# Shaping a minibinder against an ANR family regulator

The target is an ANR family transcriptional regulator from Enterobacterales, or possibly one domain of it. Its site is a mostly helical surface where leucines and phenylalanines lie among polar and charged side chains.

Target sequence: MIIKNNDSLLYIKTASNAVRLEKDGKYFDAAKAWSHACLLAQNRCNQIWCEHRSDFCFMQIKREKT

Starting minibinder, 87 residues: SRKEEIIREMRRLLEDFRREMKRRFGGNLSEEQEEILRHLEEVIDELEENIDQFSEEPLEEAKSTLARIMKKYFPLFEELERERRRQ

Predicted structure:
Amino acid sequence: MIIKNNDSLLYIKTASNAVRLEKDGKYFDAAKAWSHACLLAQNRCNQIWCEHRSDFCFMQIKREKT
Amino acid sequence: SRKEEIIREMRRLLEDFRREMKRRFGGNLSEEQEEILRHLEEVIDELEENIDQFSEEPLEEAKSTLARIMKKYFPLFEELERERRRQ
């Protein structure tokens, strides 16, 4: 993850939680957490990263429900 | 202020989304669908509570991002509705 002009502690906490949830395979919760982090991100690189991870998690939810 | 106006606009986007989902899915949303909407509202509340930490431009981008996120949730709402009807 590339971080320039550091984001807030609020973002860091939320993104860390999203990483943990994704690694645990809890994709519904991870998608929510990545979306949360994306809304909090002020750094453009962080926004892009969170959006990509959110997209990945949404795809995993859809595959699980199929 | 402009930041406060952006927060109000984000709440309006979420309420428009909730209203559209209720219209599309027969007036009552499932518990999981409501949880998603509640989650988004809580994020907006958090932005408002910490509004001094955000400059105007990141908040405008957050509003745009919220719209994109709701579009991503739309297929999930459809799948959750299909799941409910299979009971």
């Amino acid at each position: 993850m590339i971080i320039k002009n550091n984001d807030s502690l609020l973002y860091i906490k939320t993104a860390s939680n999203a990483v943990r949830l994704e690694k645990d395979g809890k994709y519904f919760d991870a998608a929510k957490a990545w979306s949360h982090a994306c809304l909090l991100a002020q750094n453009r690189c962080n926004q892009i990263w969170c959006e990509h991870r959110s997209d990945f998690c949404f795809m995993q939810i859809k595959r699980e429900k199929t | 202020s402009r930041k406060e106006e952006i927060i109000r606009e984000m709440r309006r986007l979420l309420e428009d989304f909730r209203r559209e989902m209720k219209r599309r899915f027969g007036g009552n949303l499932s518990e999981e669908q409501e949880e998603i909407l509640r989650h988004l509202e809580e994020v907006i509340d958090e932005l408002e509570e910490n509004i001094d930490q955000f400059s105007e431009e990141p908040l405008e981008e957050a509003k745009s991002t919220l719209a994109r996120i709701m579009k991503k949730y739309f297929p999930l709402f459809e799948e959750l509705e299909r799941e409910r009807r299979r009971q």

Every structure and binding effect described here is predicted by computation rather than measured. The binder meets the target through helix 2, helix 3 and the loop between them. Each design makes swaps in the binder, starting from the best design so far, and these carry forward only if the result is favored.

## Helix 3 and the loop before it

The first design combines L66F and Y73E and is strongly disfavored by the calculation. Originally, these helix 3 positions make hydrophobic contacts, L66 with target L39 and Y73 with target F58. The altered binder cannot be placed reliably, so the cause is open, though putting a charge beside a phenylalanine is plausibly costly.

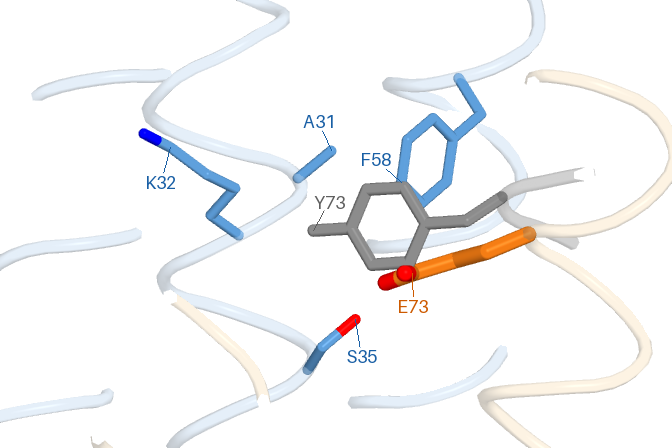
Y73E near target A31, K32, S35 and F58, with the old side chain gray, the new one orange and target residues blue. Only one of the repeated predictions is pictured each time, with dashes for its possible hydrogen bonds; the discussion ignores those that don't recur across predictions.

P58Y with R68M is predicted to be harmful. In the starting helix 3, P58 rests against target Q42 and R68 forms a salt bridge with target E51. Methionine cannot supply that charge pairing, which may matter, but there is no dependable model of the new contacts.

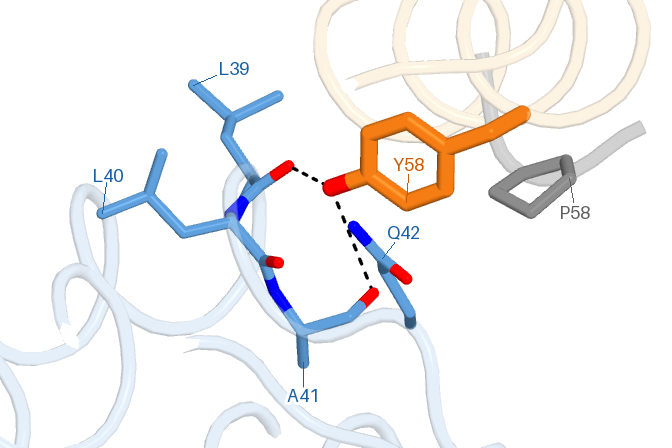
P58Y beside target L39, L40, A41 and Q42.

Pairing F54H with L66W is predicted to be very harmful. The binder's loop residue F54 had covered target L40 and Q42, while its L66 met target L39. Histidine is more polar than phenylalanine and tryptophan much bulkier than leucine. Either might suit these target leucines poorly, but the new arrangement is too uncertain to tell.

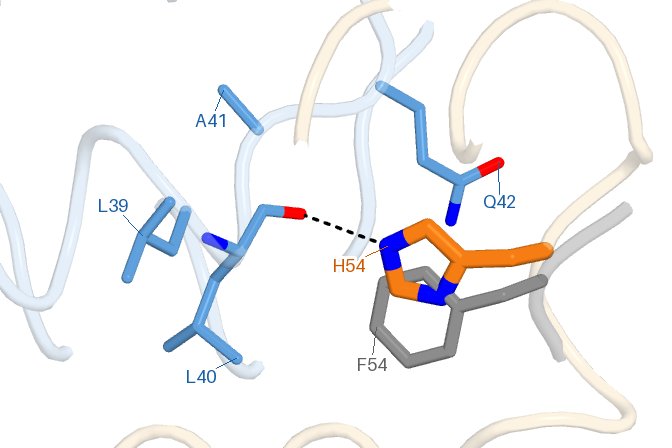
F54H with target L39, L40, A41 and Q42.

T65R and Y73W, both in helix 3, are strongly favored by the calculation and give the best design so far. Binder T65 simply touched target C38 and L39, whereas R65 lies along target C38 and Q47, hydrogen bonding to Q47 and to the backbone of C38 and A41.

Binder W73 keeps the tyrosine's contact with target F58, spreads onto target F28, A31 and K32, and hydrogen bonds to target S35. Arginine's long reach and tryptophan's broad ring both seem to suit this surface, though their contributions cannot be separated.

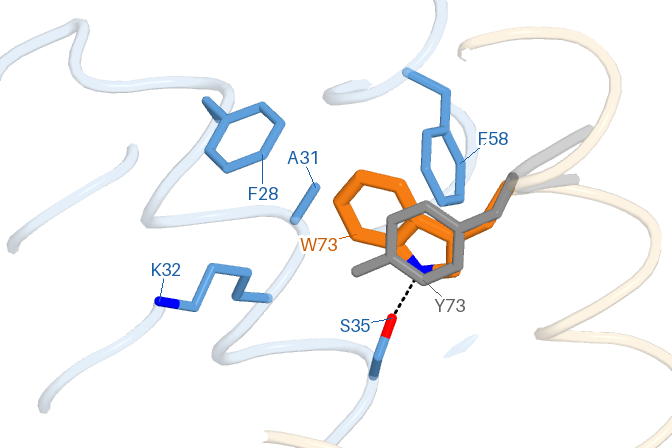
Y73W among target F28, A31, K32, S35 and F58.

On this new background, E41K with F54Y is disfavored. Position 41 in helix 2 has no lasting target contact with either side chain. In the loop, Y54 keeps target Q42 but gives up target L40, perhaps because its hydroxyl makes the ring more polar. Binder N50 also leaves target L10, and binder P58 leaves target Q42.

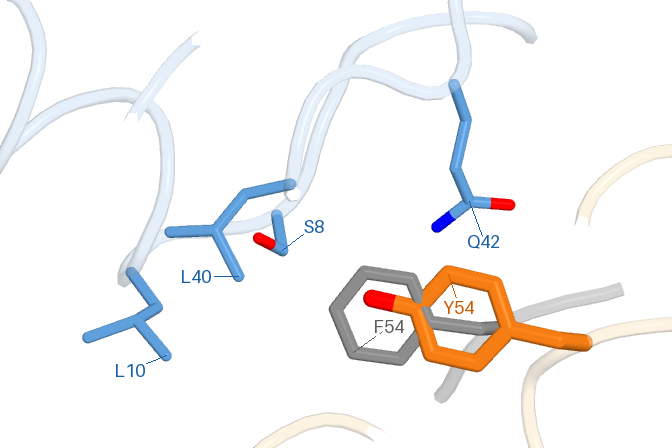
F54Y near target S8, L10, L40 and Q42.

## Along both contact helices

The calculation strongly disfavors L47Y with L76R. Before the swaps, L47 in helix 2 only grazes target L39 and L40, while L76 in helix 3 nestles against target F58, I61 and K62. No trustworthy complex emerges afterward. Arginine may be unwelcome beside hydrophobic groups and a lysine, or the tyrosine may lack room.

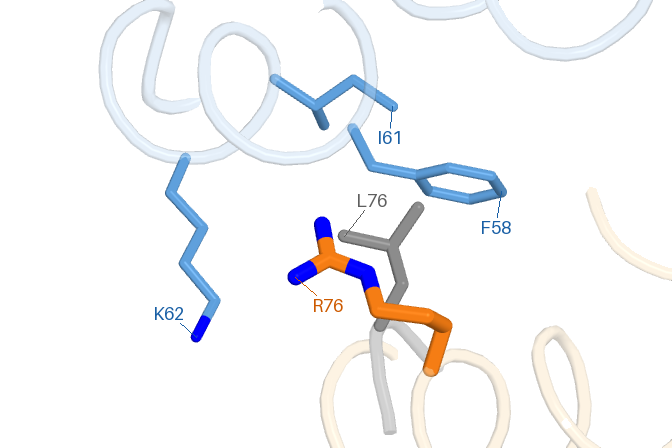
L76R beside target F58, I61 and K62.

E46Y together with L76F is predicted to do substantial harm. E46 in helix 2 had touched target L10 and hydrogen bonded to target H36, and binder L76 had met target F58, I61 and K62. Rigid rings may fit these places badly, although the binder's position is now too uncertain to check.

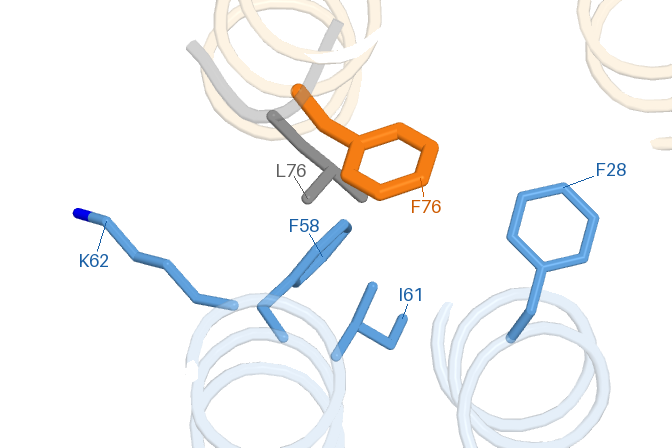
L76F with target F28, F58, I61 and K62.

I69E and L80Q, in helix 3, are predicted to be harmless but bring no gain, so neither is kept. Binder I69 contacts target S35, C38 and L39. Glutamate instead hydrogen bonds to target S35 and S54, close to the like charge of target E51. Binder W73 loses its bond to target S35, binder A62 gains target L39, and Q80 only brushes target K65, where leucine had packed. These gains and losses may roughly cancel.

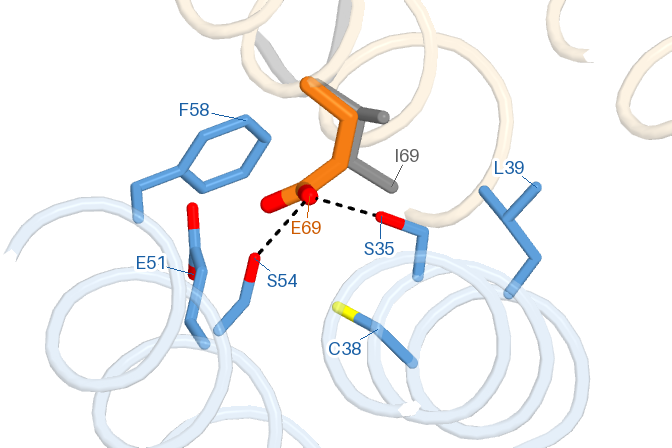
I69E among target S35, C38, L39, E51, S54 and F58.

The design carrying H39N and L66F is strongly disfavored. H39 in helix 2 had lain against target K32 and H36, hydrogen bonding to the K32 backbone, but asparagine holds no stable contact. Binder position 66 moves from target L39 to target F28 and F58. The whole binder sits differently, so these aromatic contacts belong to another arrangement rather than adding to the old one.

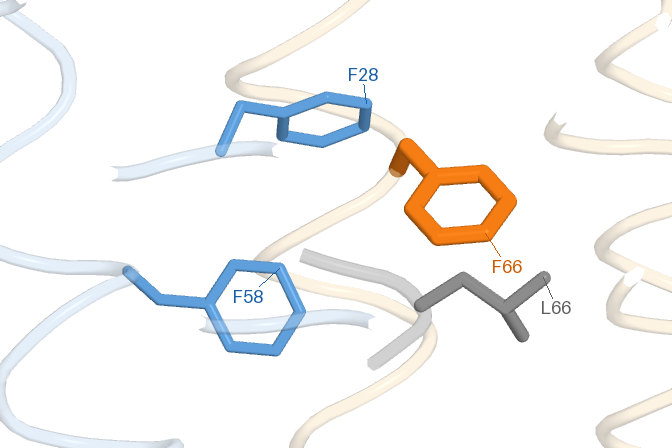
L66F near target F28 and F58, with the old binder overlaid on the new pose.

I36V with F54Y is predicted to be neutral, leaving the best design so far unchanged. In helix 2, V36 retains isoleucine's contacts with target F28 and K32. Binder Y54 again loses target L40, and the contacts of binder N50 and P58 again disappear. Those losses alone therefore do not explain the earlier F54Y result: E41K may have hurt there, or I36V may compensate here.

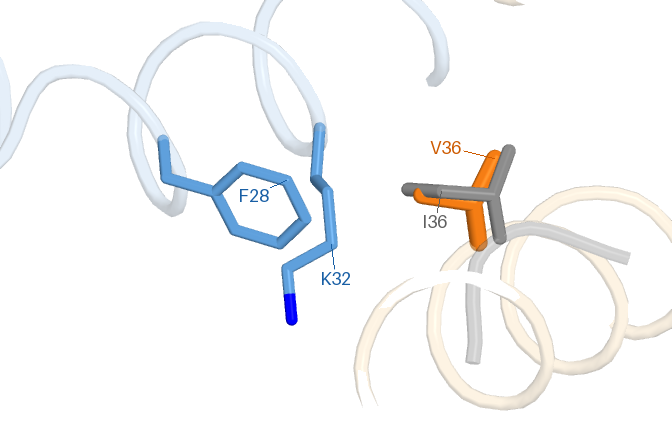
I36V beside target F28 and K32.

## Around target H36 and Q42

E32D and H39V, both in helix 2, are predicted to be helpful and are carried forward. Binder D32 touches target F28 as the glutamate did. V39 stays against target H36 but gives up histidine's packing and backbone bond with target K32.

Elsewhere, binder E42 gains target H36, binder F77 gains target F28, and binder E35 is no longer near the like charge of target D29. Binder I36 and N50 lose target F28 and L10, respectively. The benefit may come from this wider resettling, and neither swap can claim it alone.

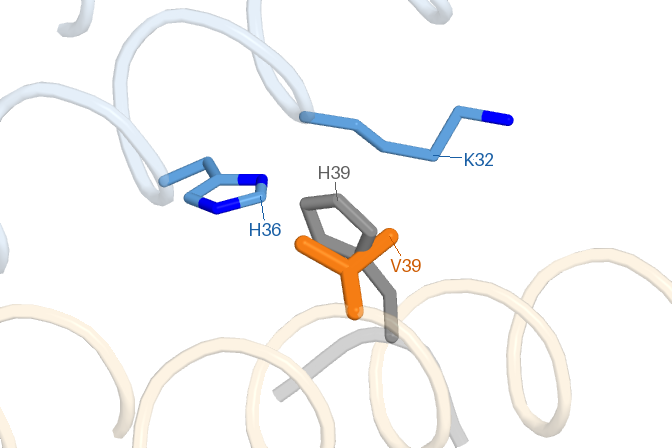
H39V next to target K32 and H36.

The reversal D32E, combined with V43I, is strongly disfavored by the calculation. Both helix 2 positions keep their partners, target F28 for position 32 and target H36 and L39 for position 43. However, binder V39 and E42 both lose target H36. One possibility is that the larger isoleucine props this stretch of helix away from the target.

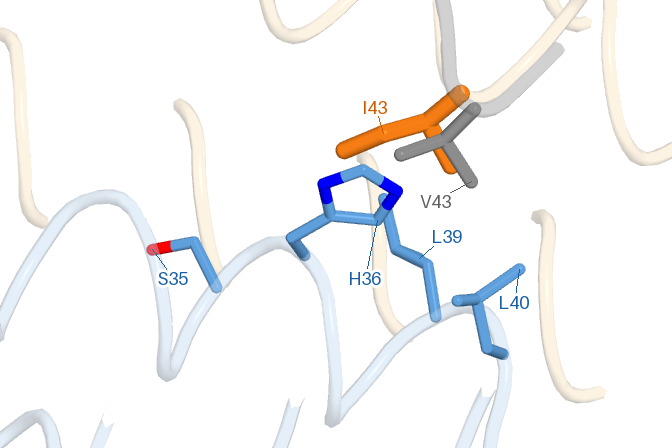
V43I with target S35, H36, L39 and L40.

For V39Y with E42L, the prediction is severe harm. Where binder V39 touched only target H36, tyrosine reaches target K32 too and hydrogen bonds to H36. Further along helix 2, L42 loses the glutamate's contact with that histidine. These contacts do not readily explain so large a setback, and they show that a design can gain a hydrogen bond yet fare worse.

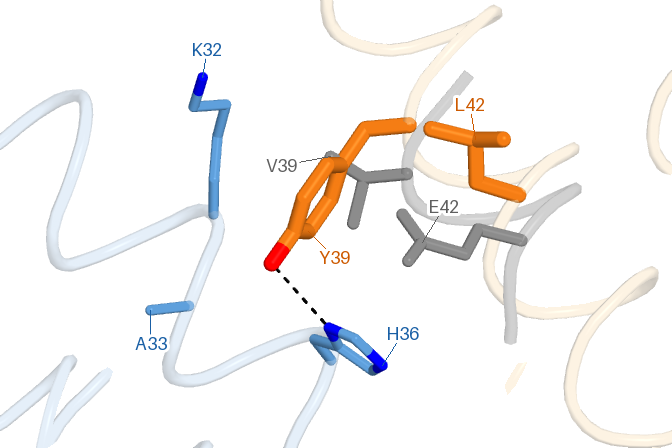
V39Y and E42L near target K32, A33 and H36.

The calculation favors V43A with P58E, making this the best design so far. Binder A43 still meets target H36 and L39 despite its smaller size. Binder P58 had no persistent contact by this stage, whereas E58 rests on target Q42 and hydrogen bonds to it. Binder L47 also settles onto target L40, and binder Q53 gains a backbone hydrogen bond with target Q42. Alanine may allow a closer approach, consistent with the V43I result, but the glutamate could equally be responsible.

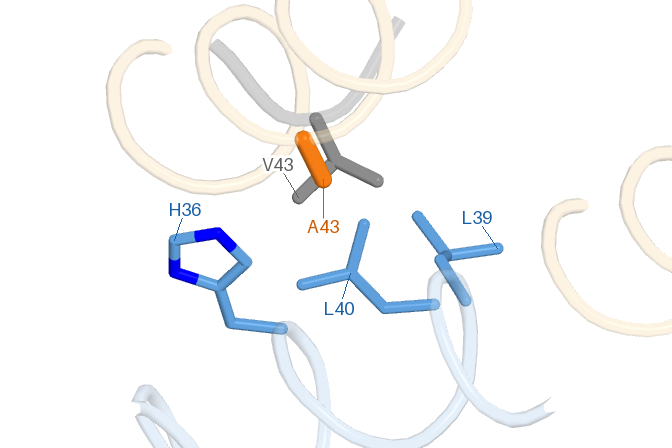
V43A beside target H36, L39 and L40.

## Helix 3 across target S35, F28 and F58

K72Y with F77E is predicted to be highly harmful. Binder Y72 lies against target D55 and F58 but cannot replace lysine's salt bridge to D55. Binder E77 scarcely reaches target F28, on which the phenylalanine had rested. Binder R65 also loses a hydrogen bond to the backbone of target L39, and binder L76 loses target K62. Removing both a charge pair and an aromatic contact plausibly loosens the helix.

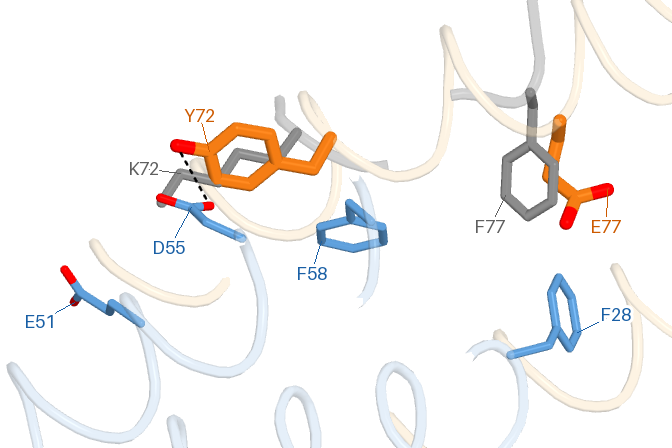
K72Y and F77E with target F28, E51, D55 and F58.

Making I69V and F77G together is strongly disfavored. Binder I69 had packed against target S35, C38 and L39, but valine only skims the first two, and G77 has no side chain to offer target F28. The same contacts of binder R65 and L76 disappear again. Both designs that remove F77 fare badly, which suggests that its ring matters, although neither isolates it.

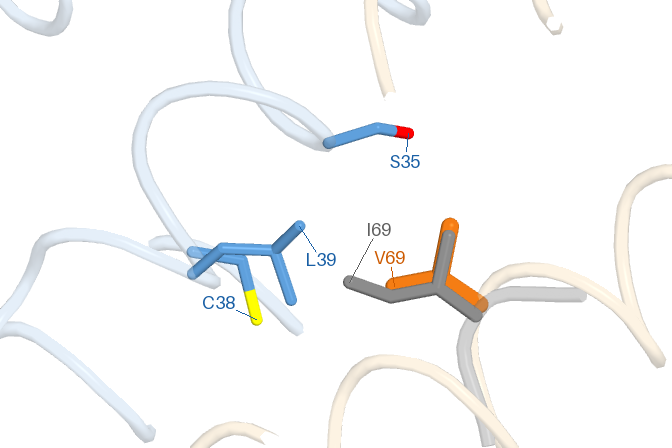
I69V near target S35, C38 and L39.

## The interface as a whole

The best design overall carries E32D, H39V, V43A, P58E, T65R and Y73W. The calculation strongly favors it over the start and models its interface with confidence.

Final sequence: SRKEEIIREMRRLLEDFRREMKRRFGGNLSEDQEEILRVLEEAIDELEENIDQFSEEELEEAKSRLARIMKKWFPLFEELERERRRQ

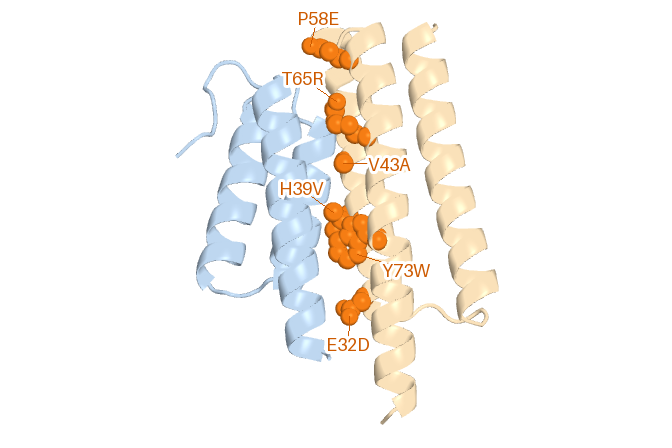
The final complex, with the target pale blue, the binder pale orange and side chains that differ from the start as orange spheres.

Because swaps came in pairs, preferences at single positions remain inferences. On binder helix 3, the predictions favor a broad aromatic, W73, spanning target F28 and F58, and a long hydrogen bond donor, R65, reaching the target backbone. Hydrophobic L66, I69, L76 and F77 support them. Binder R68 and K72 supply positive charges for target E51 and D55, while binder E58 offers a polar partner to target Q42.

On helix 2, the predictions favor compact V39 and A43 facing target H36, with binder E42 and E46 also meeting that histidine and the short D32 beside target F28. Binder L47 and loop residue F54 remain hydrophobic. The predictions disfavor combinations that add bulk at binder positions 43, 47, 66 or 76, put charge at 73, 76 or 77, or remove the salt bridges at 68 and 72.